# Antibody substitutions against a bacterial plasmid stabilization system protein

Target sequence: MIVKFDSAAKAEFDETLLWYGQQSFEAALRFSAEIDAAIRKIADEPKRFSRTLAKCQRCELIRFPYSVIFFAIAGKIRIVAIAHHKRRPGYWRRRV

Starting antibody Fv: VH: EVKLQESGGGLVQPGGSMKLSCVASGFIFSIYSMSWVRQSPEKGLEWVAEIKDESYNYATHYAESVKGKFIISRDDSKSRLYLQMNSLRAEDTGIYYCVLSFGRFLGFAYWGQGTSVTVSS VL: DIQLTQSPAFMAASPGEKVTITCSVSSSIRNKYLHWYQQKSETSPKPWIYGTSKLFSGVPVRFSGSGSGTSYSLTISSMEAEDAATYYCQQYDPGINTFGGGTKLEIK

Folding the sequences together gives this model.
């Protein structure tokens, strides 16, 4: 199973890590670990996650107000967005 | 738990070559920049090279002291970082660390144990 | 090129003393790019302080960092025996990384 981040999703991940790191290293570490856990769940059973716009699916984080937006095709997982819940729904759909 | 483990060090003659490897686990290797840092008694800690992740097209950067001699590379499918060292000289002697940065403002958050390289005739 | 000069190169302190280690940078840098590492004999460096003043997890609160521009410092409010180590500052800007020469701190 191959997992790849779109460049925009990677930028969102990096910016979010920066923001939590400004609070504490522990917060940044916990966010990174939840992203890792979410990606592992997505790679294991992608079909179990809720569908959303543009044929994408969504995995919500447990302790953080973010969702991993992904697109699964042909044995590959494409991370489309690390989306804050307060952002406009579907703001990422032109990335697909 | 993040783990970084270097290997491939040893004794080598001046002018020789050596390839270091670092195996990473406990995080998504493919989305982070990776670096090599070396340490010697004379110069202390010295950053050697950096390779960006795929989203930055694997861009590389080198310390001036190693440009043209060393090649950093990575294999994301194996979670491995490499350093090909050529035209080795005595001043390349030191302990070489594999390091992970979560982002440039967090510094080098994780370090391996290091692998020893000795360039001696 | 940006150069980092640490001072003093060596010092010793008694338990309970306040310790200050400085890092001078040849050109002004942004605070978020200055970091500190602790290294004890026979071990790899440990991340200690990031972004001038933020402590990594597990670092005792007696440690603090401050500074701006070209002048930065690491302070131990009350020296303990376990704080004996070498401390390195680092400027980390993408594509350019520079370490200071280190400050070896011993316990008296």

The site on this plasmid stabilization system protein is mostly helical. It runs from strand residues Lys4 and Phe5, along a helix bearing Lys10, Phe13, Leu18 and Gly21, to a helical stretch with Phe25, Leu29 and Ile39.

Antibody residues are marked VH or VL and numbered sequentially along each chain; unmarked residues belong to the target. Each round tests a substitution on the parent, the best design so far. All structures and binding effects here come from computation, not experiment.

## Round 1: VH Ser55 to Val

What happens when a branched, nonpolar side chain replaces a small polar one in CDR-H2?

Result: The predicted effect is positive. VH Ser55 rests against Lys10, while valine touches both Lys10 and Ser7, probably offering more nonpolar surface to their carbon atoms. VH Val55 is carried forward.

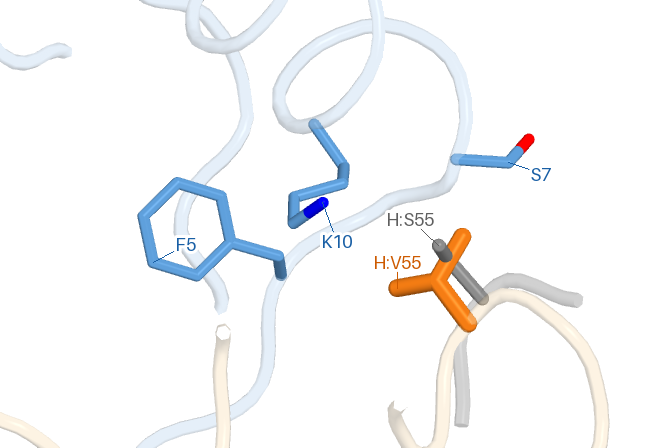
VH Ser55 (gray) to Val (orange), with target Phe5, Ser7 and Lys10 in blue. In every panel, a dashed line is a polar contact in that particular model; only those that persist from model to model count as bonds in the text.

## Round 2: VL Phe56 to Asn

How does an amide compare with an aromatic ring in CDR-L2?

Result: The variant is expected to be a much weaker binder. Asparagine still meets Phe25, but a small polar group is probably a poor replacement for packing between rings. New contacts from VH Leu106 to Phe25 and VH Tyr110 to Leu29 do not compensate, and the parent stays.

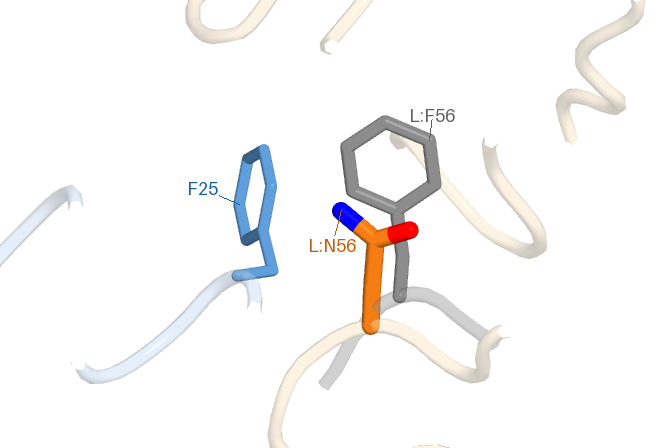
VL Phe56 to Asn, beside target Phe25.

## Round 3: VH Leu106 to Ser

What follows from making this CDR-H3 residue small and polar?

Result: The predicted effect is neutral. Leucine lies against Gly21, whereas serine meets Phe25. VH Phe102 also gains Ala28 and Ser32, and VH Phe105 gains Phe25, so repacking may offset the lost bulk. The parent keeps leucine.

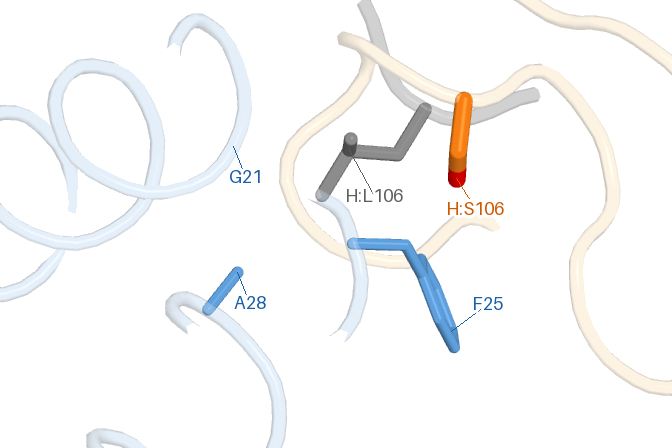
VH Leu106 to Ser, with target Gly21, Phe25 and Ala28.

## Round 4: VH Gly103 to Ile

How does CDR-H3 respond to a hydrophobic side chain where it has none?

Result: This design is expected to be a stronger binder. Glycine makes no consistent target contact, but isoleucine packs against Asp14, Leu17 and Leu18. It likely covers a largely nonpolar patch on the helix and may also stiffen the loop. VH Ile103 joins the parent.

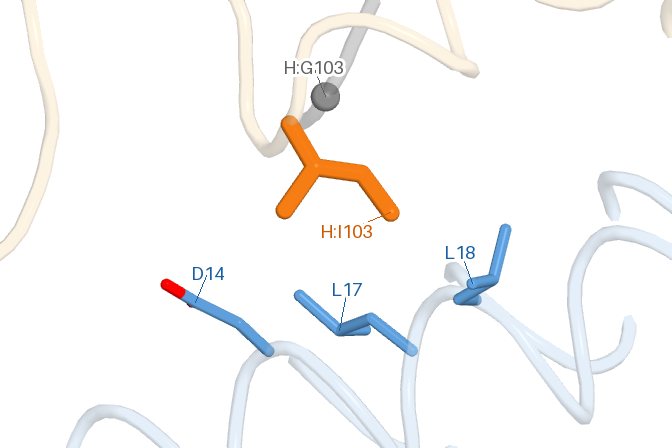
VH Gly103 to Ile, with target Asp14, Leu17 and Leu18.

## Round 5: VH Ala109 to Val

What does branching do near the end of CDR-H3?

Result: Predicted binding is about the same. Both residues sit against Phe25, so valine seems to fit without finding another partner. Alanine stays.

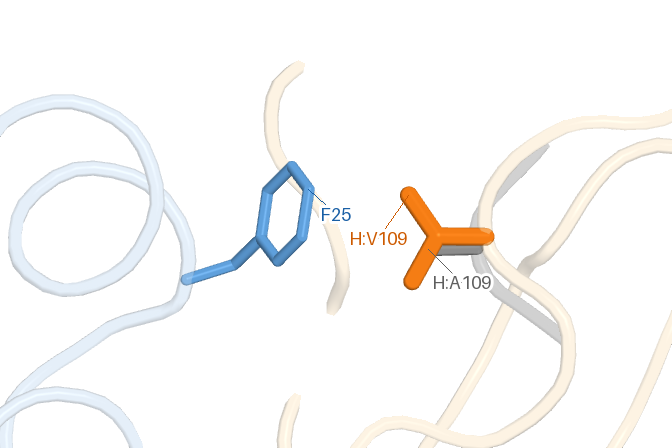
VH Ala109 to Val, beside target Phe25.

## Round 6: VH Ser101 to Arg

How does a long, positively charged residue fare early in CDR-H3?

Result: The predicted effect is negative. Neither residue steadily touches the target, yet VH Ile103 loses Asp14, and VH Phe105 loses Gly21 and Gln22. Arginine may act indirectly by shifting the loop, and it is not kept.

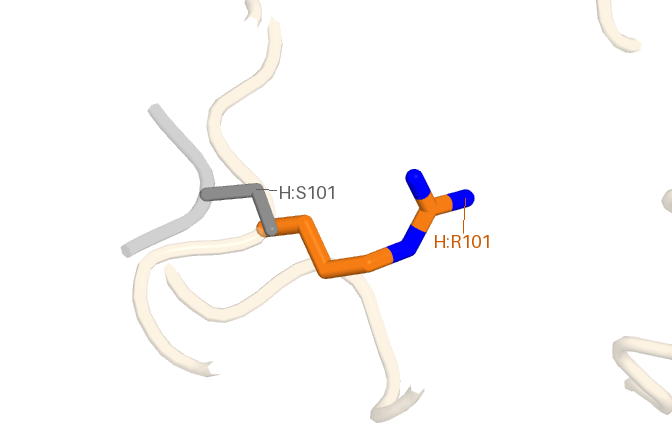
VH Ser101 to Arg, with no target residue near enough to draw.

## Round 7: VH Leu106 to Val

What if this CDR-H3 side chain shortens but remains hydrophobic?

Result: A weaker binder is expected. Valine touches Phe25, as leucine does in the current parent, but VH Ile103 and VH Phe105 shed the same contacts as in round 6, despite gains at VH Phe102 and VH Tyr110. Branching near the backbone may reshape the loop. Leucine remains.

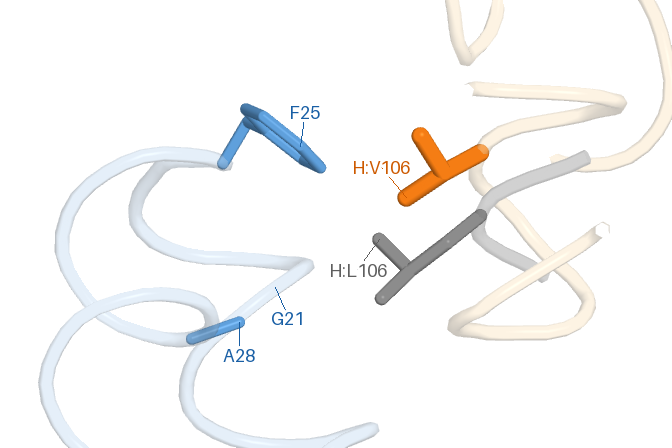
VH Leu106 to Val, with target Gly21, Phe25 and Ala28.

## Round 8: VH Phe102 to Leu

How does an aliphatic side chain compare with this CDR-H3 ring?

Result: Little change is predicted. Phenylalanine packs against Leu29, while leucine only grazes Leu17, suggesting that the ring's contact contributes little. The parent is unchanged.

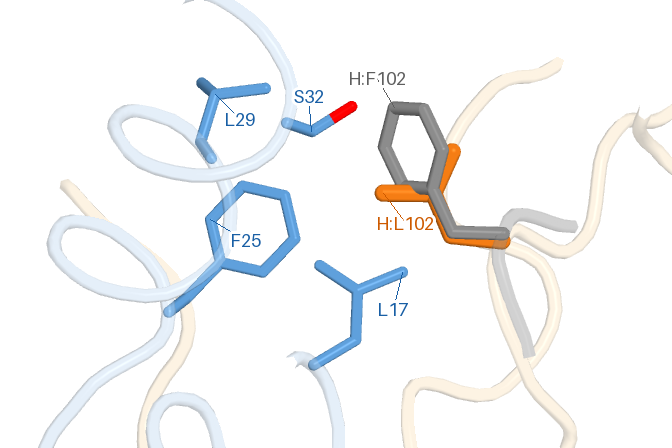
VH Phe102 to Leu, with target Leu17, Phe25, Leu29 and Ser32.

## Round 9: VH Leu106 to Ala

What comes of trimming this CDR-H3 side chain to a methyl group?

Result: The effect is predicted to be negative, so leucine stays. Alanine loses steady contact with Phe25, and the losses at VH Ile103 and VH Phe105 recur, although VH Ile31 and VH Phe102 gain packing. Since serine is tolerated in the earlier parent, size alone is an unlikely explanation; the loop's arrangement around VH Ile103 may matter.

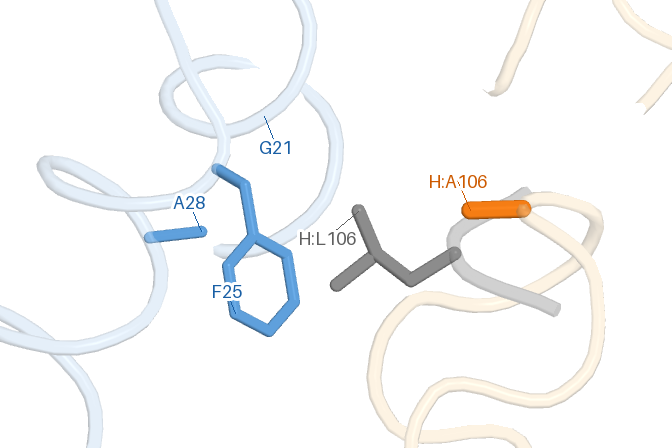
VH Leu106 to Ala, with target Gly21, Phe25 and Ala28.

## Round 10: VL Tyr50 to Arg

What happens when a flexible cation replaces this framework aromatic next to CDR-L2?

Result: The predicted effect is strongly negative. Tyrosine packs against Gly21 and Phe25 and hydrogen bonds to their backbone, whereas arginine finds no stable contact. Hydrogen bonds from VH Ile31 to Lys10 and VL Lys54 to Gln22 also vanish, suggesting a wider disturbance. Tyrosine is retained.

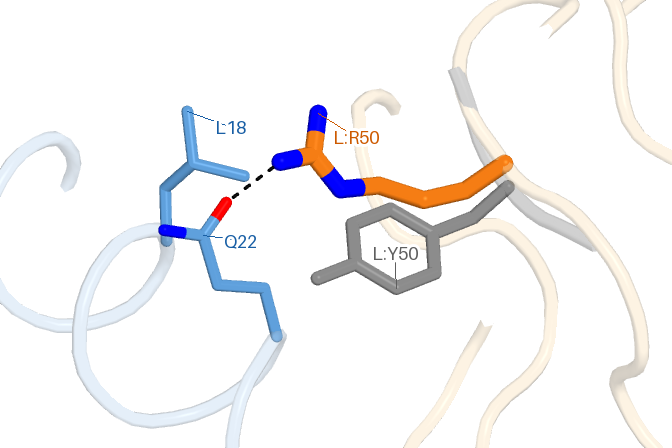
VL Tyr50 to Arg, with the parent overlaid on the new pose near target Leu18 and Gln22.

## Round 11: VH Phe27 to Tyr

What does a hydroxyl do on this CDR-H1 ring?

Result: The variant is expected to bind much like the parent. Either ring only brushes Asp36 and Arg40, and the hydroxyl gains no hydrogen bond to them. Phenylalanine stays.

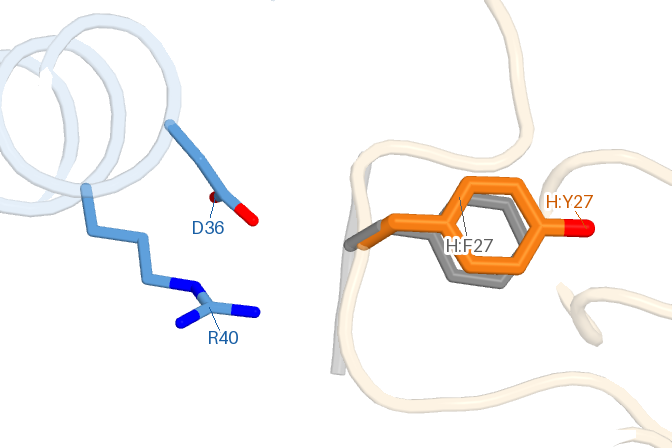
VH Phe27 to Tyr, near target Asp36 and Arg40.

## Round 12: VH Ile31 to Phe

How does a larger, flatter hydrophobe fare in CDR-H1?

Result: The computed effect is neutral. Packing against Phe5 persists, as does the hydrogen bond from this residue's backbone to Lys10, while contact shifts from Phe13 to Ile39. This looks like an even trade of nonpolar partners, and isoleucine remains.

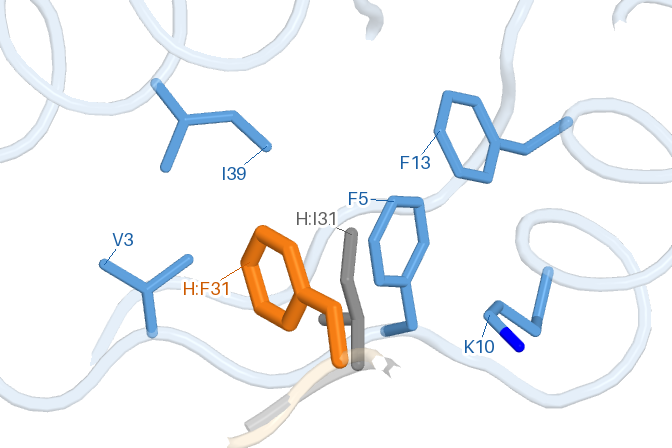
VH Ile31 to Phe, with target Val3, Phe5, Lys10, Phe13 and Ile39.

## Round 13: VH Val55 to Arg

What do length and positive charge bring to this CDR-H2 position?

Result: A far weaker binder is expected. Valine nestles against Phe5, Ser7 and Lys10 in the parent, but the arginine variant cannot be placed reliably on the target. Crowding or repulsion from Lys10 is plausible, though no dependable contacts confirm it. Valine is kept.

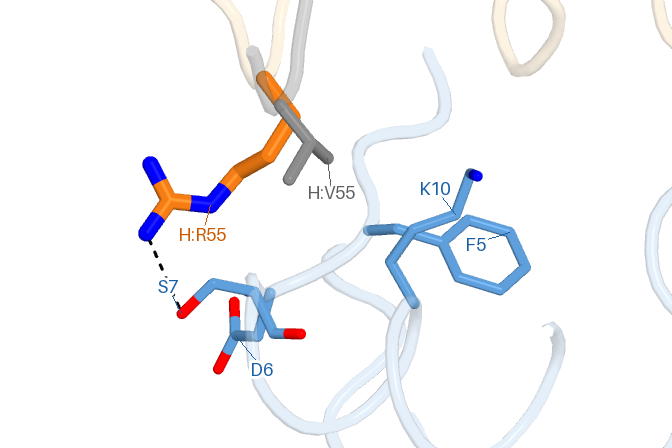
VH Val55 to Arg, with target Phe5, Asp6, Ser7 and Lys10.

## Round 14: VH Gly26 to Lys

What if a positive charge enters at the start of CDR-H1?

Result: Predicted binding hardly moves. Like glycine, lysine only skims Asp36 and Arg40, apparently too peripheral to form a salt bridge with the aspartate. The parent stands.

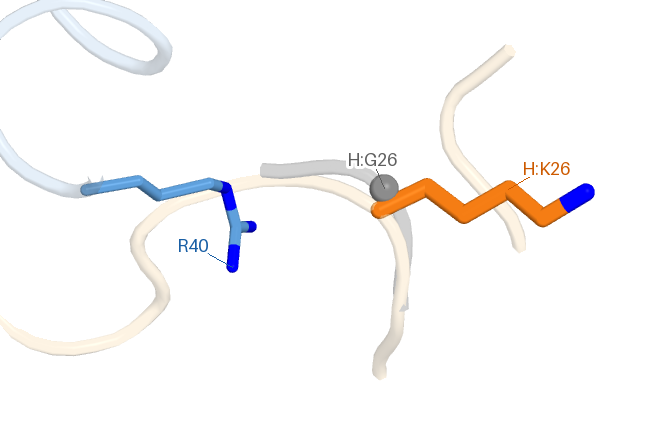
VH Gly26 to Lys, near target Arg40.

## Round 15: VH Ala109 to Leu

How does a longer hydrophobe behave late in CDR-H3?

Result: The predicted effect is negative. Leucine gives up alanine's contact with Phe25 and scarcely reaches Leu29. VH Ile103 loses Asp14, VH Phe105 loses Gly21, and VL Tyr50 loses its hydrogen bond to Gly21. Gains elsewhere, including a hydrogen bond from VH Tyr56 to Asp14, fall short. The space seems to admit valine but not leucine, and alanine stays.

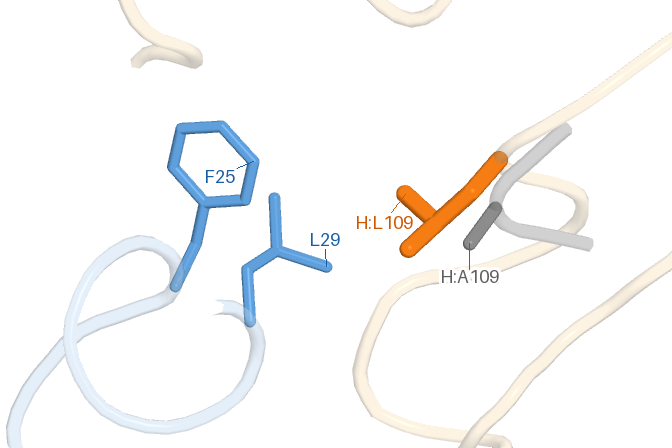
VH Ala109 to Leu, with target Phe25 and Leu29.

## Round 16: VL Tyr50 to Gly

What follows from removing this framework side chain?

Result: The design is expected to be a much weaker binder. Glycine barely reaches Phe25 and supplies neither the ring's packing nor its hydrogen bonds. VH Ile31 loses its bond to Lys10, VH Phe105 loses Gln22, and VH Ala109 loses Phe25, although VL Lys54 now meets that ring. Tyrosine, which apparently helps seat both chains, is retained.

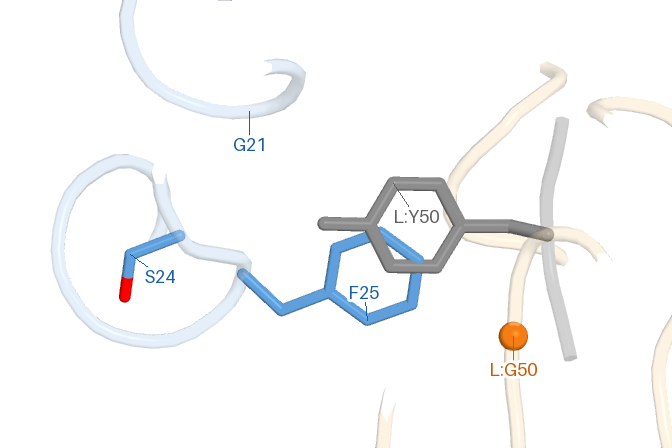
VL Tyr50 to Gly, with target Gly21, Ser24 and Phe25.

## Round 17: VH Phe102 to Tyr

What changes when this CDR-H3 ring acquires a polar tip?

Result: The predicted effect is again neutral at this position. Both rings lean on Leu29, and the hydroxyl finds no target partner. Phenylalanine remains.

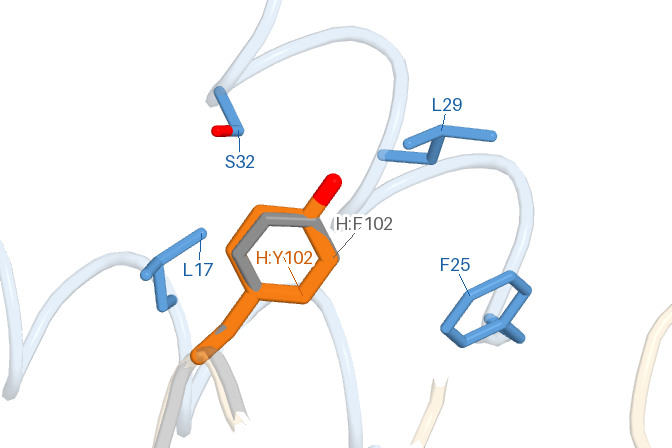
VH Phe102 to Tyr, with target Leu17, Phe25, Leu29 and Ser32.

## Round 18: VH Phe105 to Leu

How does leucine compare with a ring in the middle of CDR-H3?

Result: A large negative effect is predicted. Leucine keeps Leu18 and Gln22 but loses Gly21, while VL Tyr50 stops packing against Gly21 and VH Ile103 loses Asp14. Glycine leaves the helix backbone exposed, and a flat ring probably covers it better than a branched chain. The substitution is dropped.

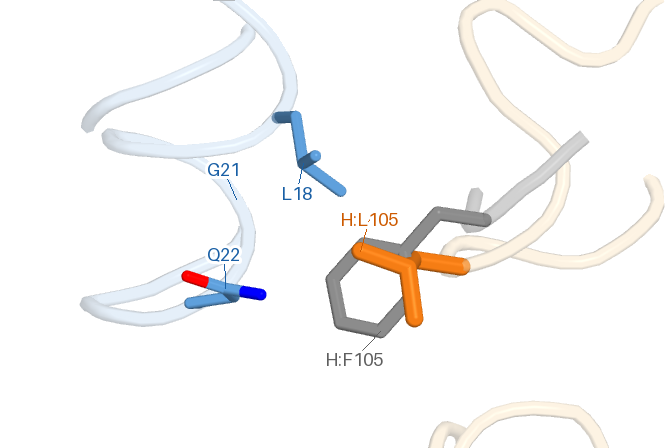
VH Phe105 to Leu, with target Leu18, Gly21 and Gln22.

## The design with VH Ser55 to Val and VH Gly103 to Ile

The best design overall carries these two substitutions. It is expected to be a stronger binder than the starting antibody, and its interface is modelled with confidence.

Final sequence: VH: EVKLQESGGGLVQPGGSMKLSCVASGFIFSIYSMSWVRQSPEKGLEWVAEIKDEVYNYATHYAESVKGKFIISRDDSKSRLYLQMNSLRAEDTGIYYCVLSFIRFLGFAYWGQGTSVTVSS VL: DIQLTQSPAFMAASPGEKVTITCSVSSSIRNKYLHWYQQKSETSPKPWIYGTSKLFSGVPVRFSGSGSGTSYSLTISSMEAEDAATYYCQQYDPGINTFGGGTKLEIK

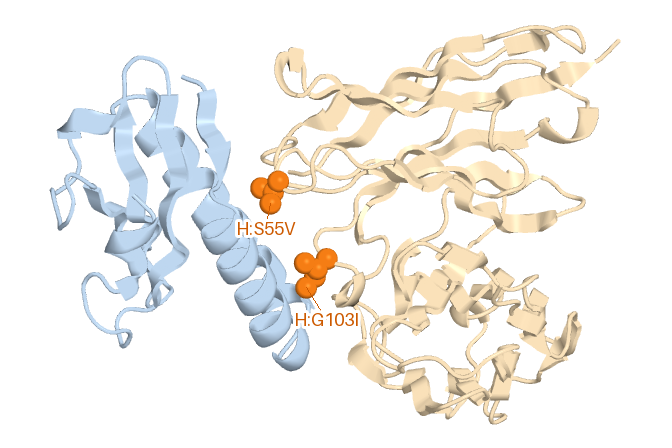
The final complex, with the target pale blue, the antibody pale orange, and VH Val55 and VH Ile103 as orange spheres.

## What this target wants from a binder

The predictions favor aromatic rings around target Gly21 and Phe25: VL Tyr50 for packing and hydrogen bonds to the backbone, VL Phe56 against Phe25, and VH Phe105 across Leu18, Gly21 and Gln22. They also favor branched hydrophobes along the neighboring surface, with VH Val55 by Ser7 and Lys10, and VH Ile103 over Asp14, Leu17 and Leu18.

Alongside VH Ile103, the models prefer VH Leu106 to valine or alanine, and a small side chain such as that of VH Ala109. VH Gly26, VH Phe27, VH Ile31 and VH Phe102 tolerate the replacements tried, without predicted gain. The predictions argue against replacing the three key rings with nonaromatic residues, putting arginine at VH positions 55 or 101, or adding leucine's bulk at VH position 109.